The binder covers a surface made largely of loops on a SUMF1/EgtB/PvdO family nonheme iron enzyme from Pseudoduganella. A proline-rich stretch near the target's N-terminus joins several other loops to present a mixture of hydrophobic side chains, acidic groups and exposed backbone.

Target sequence: MLRRANLLPAAALICLFTHAHAAPVTPPKIPQMNSEYVDESKLVALKQPPALAAELDALGKGSIKERVARLKKKVIADLIFVEGGTFMMGDFGVLWSPEKLPYSFDVTSRPVHEVTLSSFSISKYKTTYAEFDVYTDATGTERAATDDFGLEQRYPQAPVGVRWQRAKDYCQWLGKITSLPFDLPTEAQWEYAARSRGQFFVWATDNGSIEFGRNIPAADQKKLLTPSNRHHYYPVGLFPPNPLGLYDASHNGEEWTNDWFDKDYYEHSPKADPKGPPEGLHKAVRGWPNGDSIVPNTMFRRARPLIEYPRDLGDFGMVEPSYFSFKVRCAVKQPMSIQ

The starting design is a 94-residue minibinder: SERKKYLRDLLDLLGKFAKDSEEAMKLIEEAQKLVEEDKLNDATQTIFKVFQALAKDPNYLVFVPDEGDKQIYTILKKINGKYGPNVLTVELSG

Here is the predicted structure of the unmutated complex.
Amino acid sequence: MLRRANLLPAAALICLFTHAHAAPVTPPKIPQMNSEYVDESKLVALKQPPALAAELDALGKGSIKERVARLKKKVIADLIFVEGGTFMMGDFGVLWSPEKLPYSFDVTSRPVHEVTLSSFSISKYKTTYAEFDVYTDATGTERAATDDFGLEQRYPQAPVGVRWQRAKDYCQWLGKITSLPFDLPTEAQWEYAARSRGQFFVWATDNGSIEFGRNIPAADQKKLLTPSNRHHYYPVGLFPPNPLGLYDASHNGEEWTNDWFDKDYYEHSPKADPKGPPEGLHKAVRGWPNGDSIVPNTMFRRARPLIEYPRDLGDFGMVEPSYFSFKVRCAVKQPMSIQ
Amino acid sequence: SERKKYLRDLLDLLGKFAKDSEEAMKLIEEAQKLVEEDKLNDATQTIFKVFQALAKDPNYLVFVPDEGDKQIYTILKKINGKYGPNVLTVELSG
């Protein structure tokens, strides 16, 4: 199940969601006759890269010391060096779309503005449960998604979902075991990498565009990719990466950034290496939940709280809603080539 | 009001994006008149009819909201036989 933060101004949102002041307008059913769905005769066989599959399998085997050693090698090998540069951050529809129109009516990705980034490295994959389990086992902390609902959803090859602080702690723990300055990426680093060094890529695909079933999931394709129809997320690395080699940045879950969210930040963003405001209530997430929505994933911004209150899930009782947790992708903030 | 300004700005953008659909443009003009008459619920209902008209037009593809708080409509416009990157995303609730 996918959820979205409401990014509209509070007053506008109240007007849009008021339910008792005036007779509500019920949205009509919209026919999906023009929707593109996977052409099963052209469905490309989707497989994790063989090296990735073997590495994830090996992380569950042997002593914790051996598992940590393998994880250390993997997370370094997964780093993509991203040469820094200057790009137009935000809703670039006014610059590049065929009609020079914004890609979104939502204004929090406006104005489009110039950002200059120092070089950095970023992991080519979202962090998996196989990897996060090494961390929690090595540090004696609780594994992610251990309530009854979470156990139904988790499997080794899936992207791990956790609260923001656990995502940050994991990336910083990678820093300890590698002696590299691992952290969560900034919003600017994430967008720059997703857009293949800031090109006008609306989606973080191999060509910046959508080809349903090949580079972006088609409707109901997820059922073919997960262990069962009850799973919401599929294995990392199944779809083609963008030109930098970055996987899954426009599907398979939203990702935490290091930045506090501010809806007006782009009006006052520094040009050089922006890191968001110094304080806030919610952290910025990037990408998009797995589902039928195909919003402009490289530019679309959402805000999420650090902690969500447990929910009553009937027979499961009060559980942390792990399906609301967001995914992890670590970056190395210093501009050093590892290789 | 803020709702009136919101709907006015939304209809202006929709009119630019949907200009290749004669049916959608007629509905947009109707909704604009309703906004100026402060008939904001009627205007909202007419905007949903714009989405229905675009969903039937061979030059457009409309994605409906899925589960939860899903009032976000994504409209792709076909140019030279391709949909992306020509997209508009709109949040609209009844």

At the outset, the binder's first helix rests against target Leu101, Pro102 and Phe105, and its third helix follows the target from Val25 to Ile30. Its three strands reach target residues including Tyr103, Trp203 and Ile294. All structures and binding effects here come from a computer model, and none is measured. Each design makes one edit to the template, meaning the best design so far.

## Design 1: G84N

G84N, in the binder's third strand, is predicted to boost binding. Gly84 only grazes target Trp203 and Ser209, whereas Asn84 sits against Ser209 and hydrogen-bonds to the backbone of target Ile210. An amide is a natural partner for exposed loop backbone, which may explain the gain, although new contacts also form elsewhere. This design becomes the template.

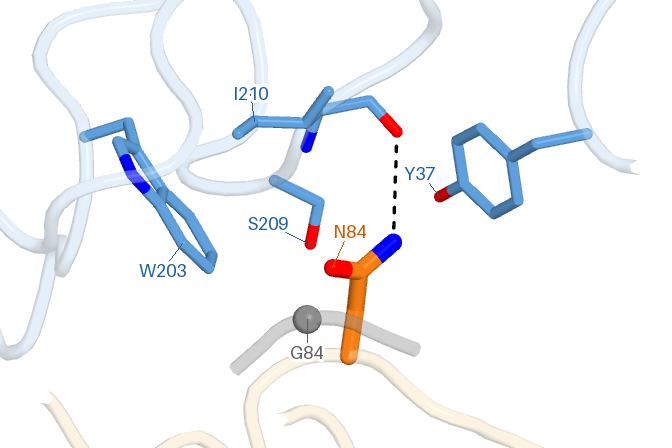
G84N, with the old side chain in gray, the new one in orange, and target residues including Trp203, Ser209 and Ile210 in blue. Dashes in these pictures mark polar contacts in a single prediction; the discussion ignores those that don't recur across predictions.

## Design 2: F17D

With F17D in the first helix, predicted binding is much weaker. Phe17 lies against target Leu101, but Asp17 gives up that contact and puts a negative charge near target Glu99. The binder also shifts on the target. Lost hydrophobic packing and charge repulsion probably both contribute, and the template keeps Phe17.

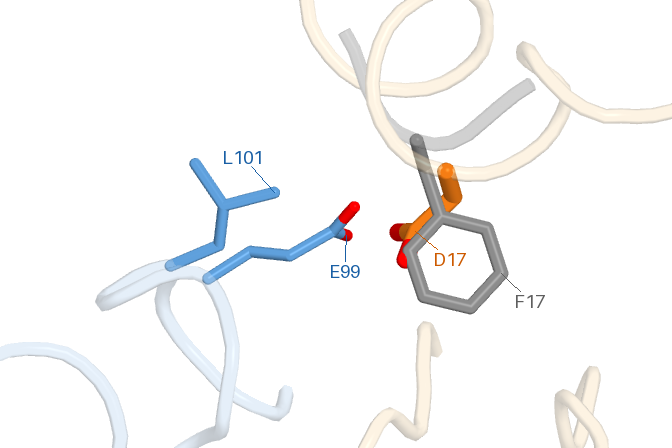
F17D beside target Glu99 and Leu101.

## Design 3: K77N

K77N, in the second strand, brings a large predicted loss. Lys77 forms a salt bridge with target Glu99, while the shorter, neutral asparagine finds no lasting partner. The binder moves, and its Phe17 leaves target Leu101, suggesting that the salt bridge helps hold neighboring contacts in place. Lys77 stays.

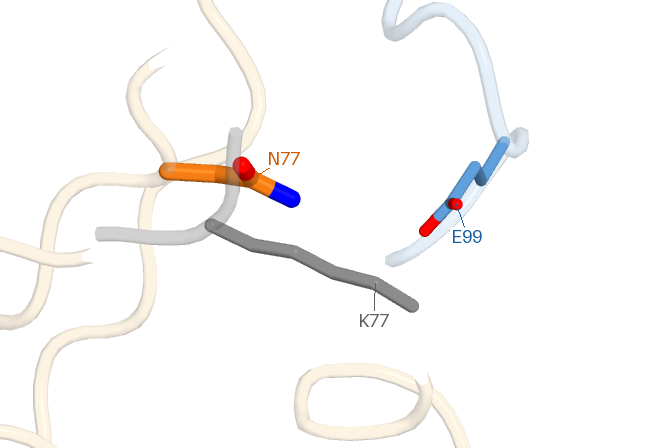
K77N with target Glu99.

## Design 4: P65R

After the loop edit P65R, predicted binding is essentially unchanged. Pro65 has no stable contact, whereas Arg65 reaches target Trp288. In the altered pose, binder Glu67 gains a salt bridge to target Arg302, and binder Phe63 leaves target Phe212. The added contacts bring no clear net benefit, and the edit is not kept.

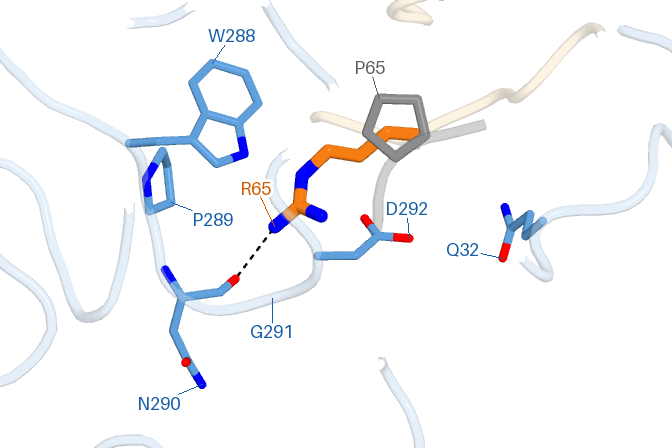
P65R near target Gln32 and the stretch from Trp288 to Asp292.

## Design 5: D66N

D66N, in the same loop, leaves predicted binding about the same. Asp66 sits near another negative charge, target Asp292, and neutral Asn66 only brushes that residue and target Asn290. Relieving the repulsion might be expected to help, so this pairing probably costs little to begin with. The template retains Asp66.

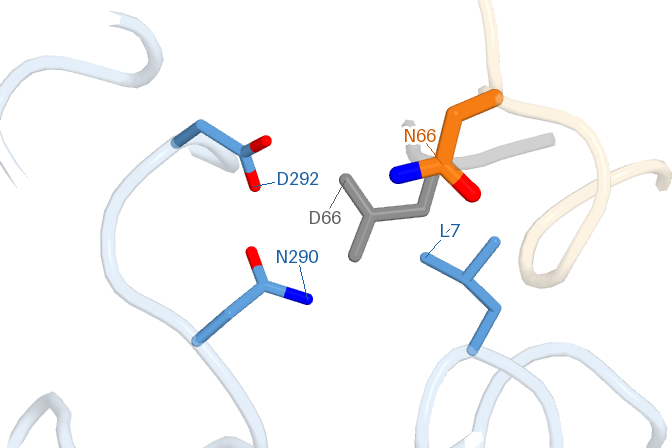
D66N alongside target Asn290 and Asp292.

## Design 6: E2D

Predicted binding holds roughly steady with E2D, at the start of the first helix. The edit shortens the side chain while preserving its charge, and neither version touches the target consistently. Binder Phe63 again loses its contact with target Phe212 at no evident cost. The edit is set aside.

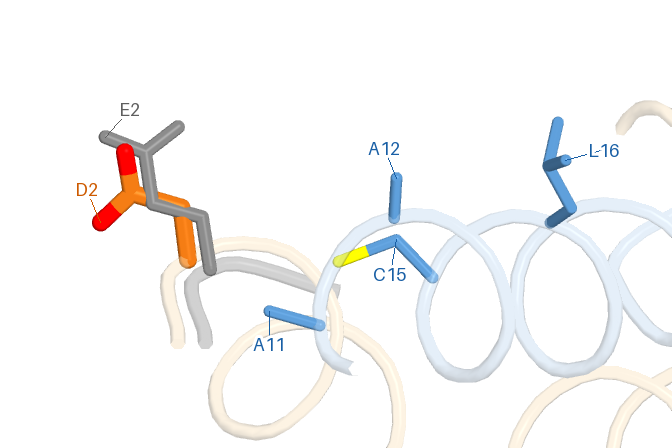
E2D with target Ala11, Ala12, Cys15 and Leu16.

## Design 7: E2K

E2K reverses the charge at that position, and the modelled interaction gets stronger. Like the glutamate, Lys2 has no persistent target partner, so contacts do not explain the result. A longer-range electrostatic effect would fit both this gain and the neutral result with aspartate, but that is conjecture. E2K joins G84N in the template.

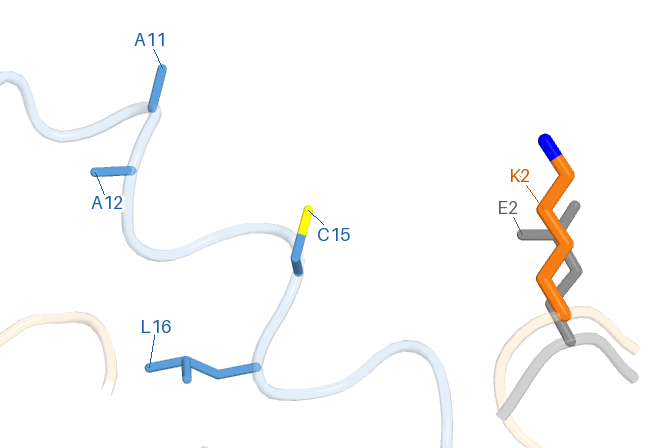
E2K with target Ala11, Ala12, Cys15 and Leu16.

## Design 8: F63L

F63L, in the first strand, is predicted to diminish binding. Phe63 spans target Met33, Phe212 and Ile294, while the smaller leucine contacts target Ser293 and Ile294. The binder resettles, and its Leu76 loses target Tyr37 and Ile294. The cost may lie in this wider rearrangement as much as in the missing ring. Phe63 is retained.

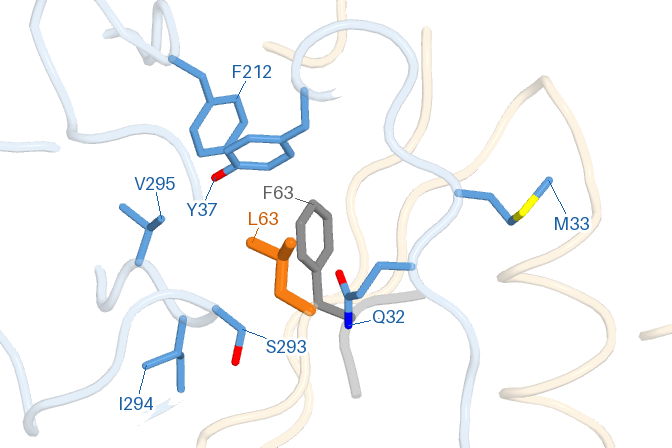
F63L among target residues including Met33, Phe212, Ser293 and Ile294.

## Design 9: F17Y

Predicted binding is reduced by F17Y in the first helix. Tyrosine preserves the contact with target Leu101, so the direct contacts offer no clear explanation. Its added hydroxyl may be poorly accommodated at this hydrophobic spot, consistent with the larger loss for charged aspartate. The template again keeps phenylalanine.

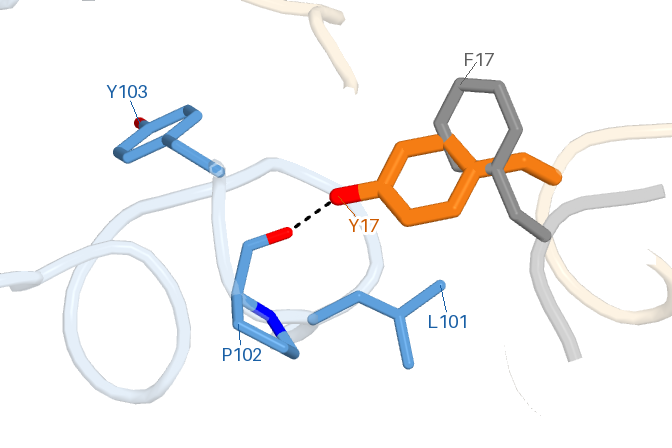
F17Y next to target Leu101, Pro102 and Tyr103.

## Design 10: E91F

E91F, in the loop after the third strand, gives a predicted loss. Glu91 has no regular target contact in the template, whereas Phe91 lies against target Asp106 and Phe300. Meanwhile, binder Thr89 loses target Val295. Covering a carboxylate with a nonpolar ring, or disturbing the adjoining strand, may outweigh the new aromatic contact. The edit is dropped.

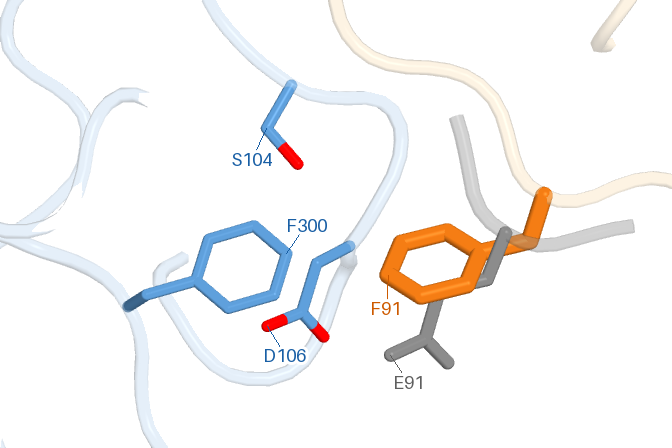
E91F with target Ser104, Asp106 and Phe300.

## Design 11: T74F

The modelled interaction gets weaker with T74F in the second strand. Phe74 keeps threonine's contact with target Ile294 and adds target Trp288. However, the binder moves: its Thr44 loses target Val25, and its Thr89 loses target Val295 and Pro296. The bulky ring seems to fit only at the expense of other contacts, and Thr74 stays.

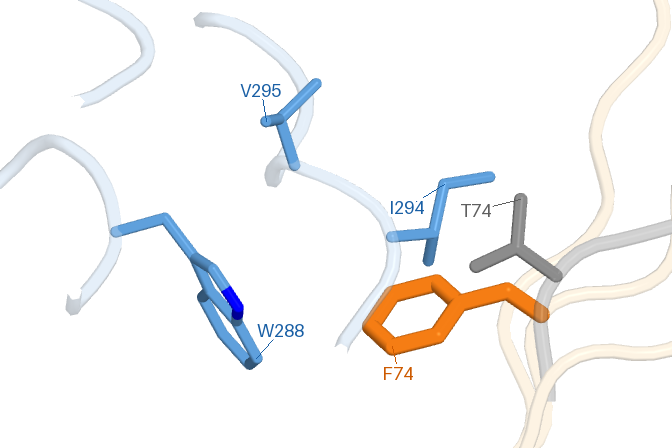
T74F near target Trp288, Ile294 and Val295.

## Design 12: N86L

With N86L in the third strand, predicted binding is improved. Asn86 rests on target Pro98, whereas Leu86 meets target Ser104 in a shifted pose. Binder Leu13, Phe63 and Ile72 gain contacts with target Pro102, Val295 and Ile294, respectively, while some others are lost. Leucine generally suits a strand better than asparagine and may favor this new seating. The edit is carried forward.

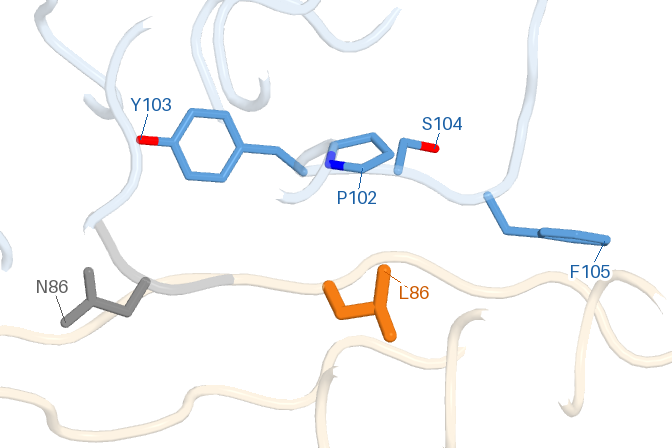
N86L, with the old binder overlaid on the new pose, beside target Pro102, Tyr103, Ser104 and Phe105.

## Design 13: F63Q

F63Q, in the first strand, makes little difference to predicted binding. In this template Phe63 touches target Phe212 and Val295, and Gln63 trades them for target Ser293 and Ile294. Leucine reaches those same partners in Design 8 with a predicted loss, so either the side-chain chemistry or the changed template could account for the difference. Phe63 remains.

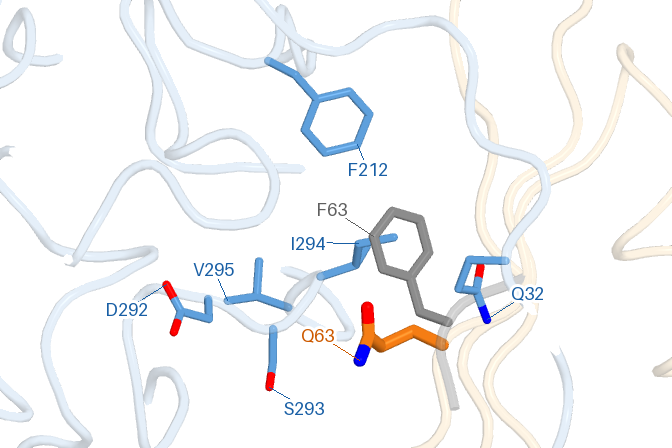
F63Q among target residues including Phe212, Ser293, Ile294 and Val295.

## Design 14: V64P

Predicted binding is effectively unchanged by V64P, also in the first strand. Val64 contacts target Ile30, while Pro64 merely skims target Ser293. Binder Val62 picks up Ile30, which may compensate, although binder Gln52 loses its packing there. The edit is not adopted.

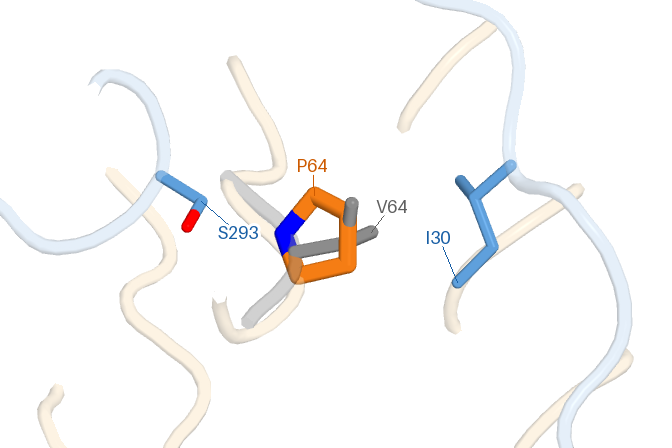
V64P with target Ile30 and Ser293.

## The best design and what the target wants

Design 12 is the best overall. It combines E2K, G84N and N86L, and its predicted binding is much stronger than that of the starting design.

Its sequence: SKRKKYLRDLLDLLGKFAKDSEEAMKLIEEAQKLVEEDKLNDATQTIFKVFQALAKDPNYLVFVPDEGDKQIYTILKKINGKYNPLVLTVELSG

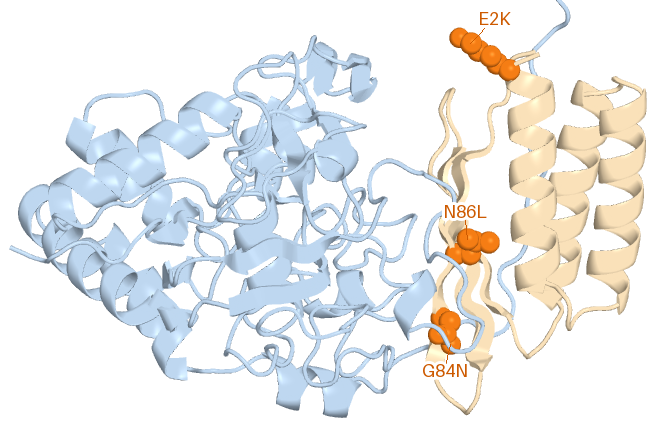
The whole final complex, with the target in pale blue, the binder in pale orange, and the E2K, G84N and N86L side chains as orange spheres.

The interface is modelled with confidence, and the third strand sits in a different register from the start. Binder Val87 replaces Thr89 in making backbone hydrogen bonds to target Tyr103 and Phe105. Binder Asn84 now rests on target Pro98, so an edit's first contacts need not survive later changes.

The predictions favor a positive side chain at binder position 77 to pair with target Glu99, and a nonpolar ring at position 17 against target Leu101. They also favor asparagine at 84 and leucine at 86 in the third strand, and lysine at 2 for reasons the contacts leave open.

Hydrophobic contacts complete the modelled interface, though no edit tests these positions directly. Binder Tyr6, Leu10 and Leu13 gather around target Phe105, binder Phe48 covers target Val25, Pro27 and Pro28, and binder Leu76 and Pro85 meet target Trp203.

Binder positions 64 to 66 tolerate the edits tried, and position 63 accepts glutamine in the best design, although leucine brings a predicted loss in an earlier template. The predictions argue against phenylalanine at 74 or 91 and tyrosine at 17, and most strongly against placing an acid at 17 or giving up the salt bridge at 77.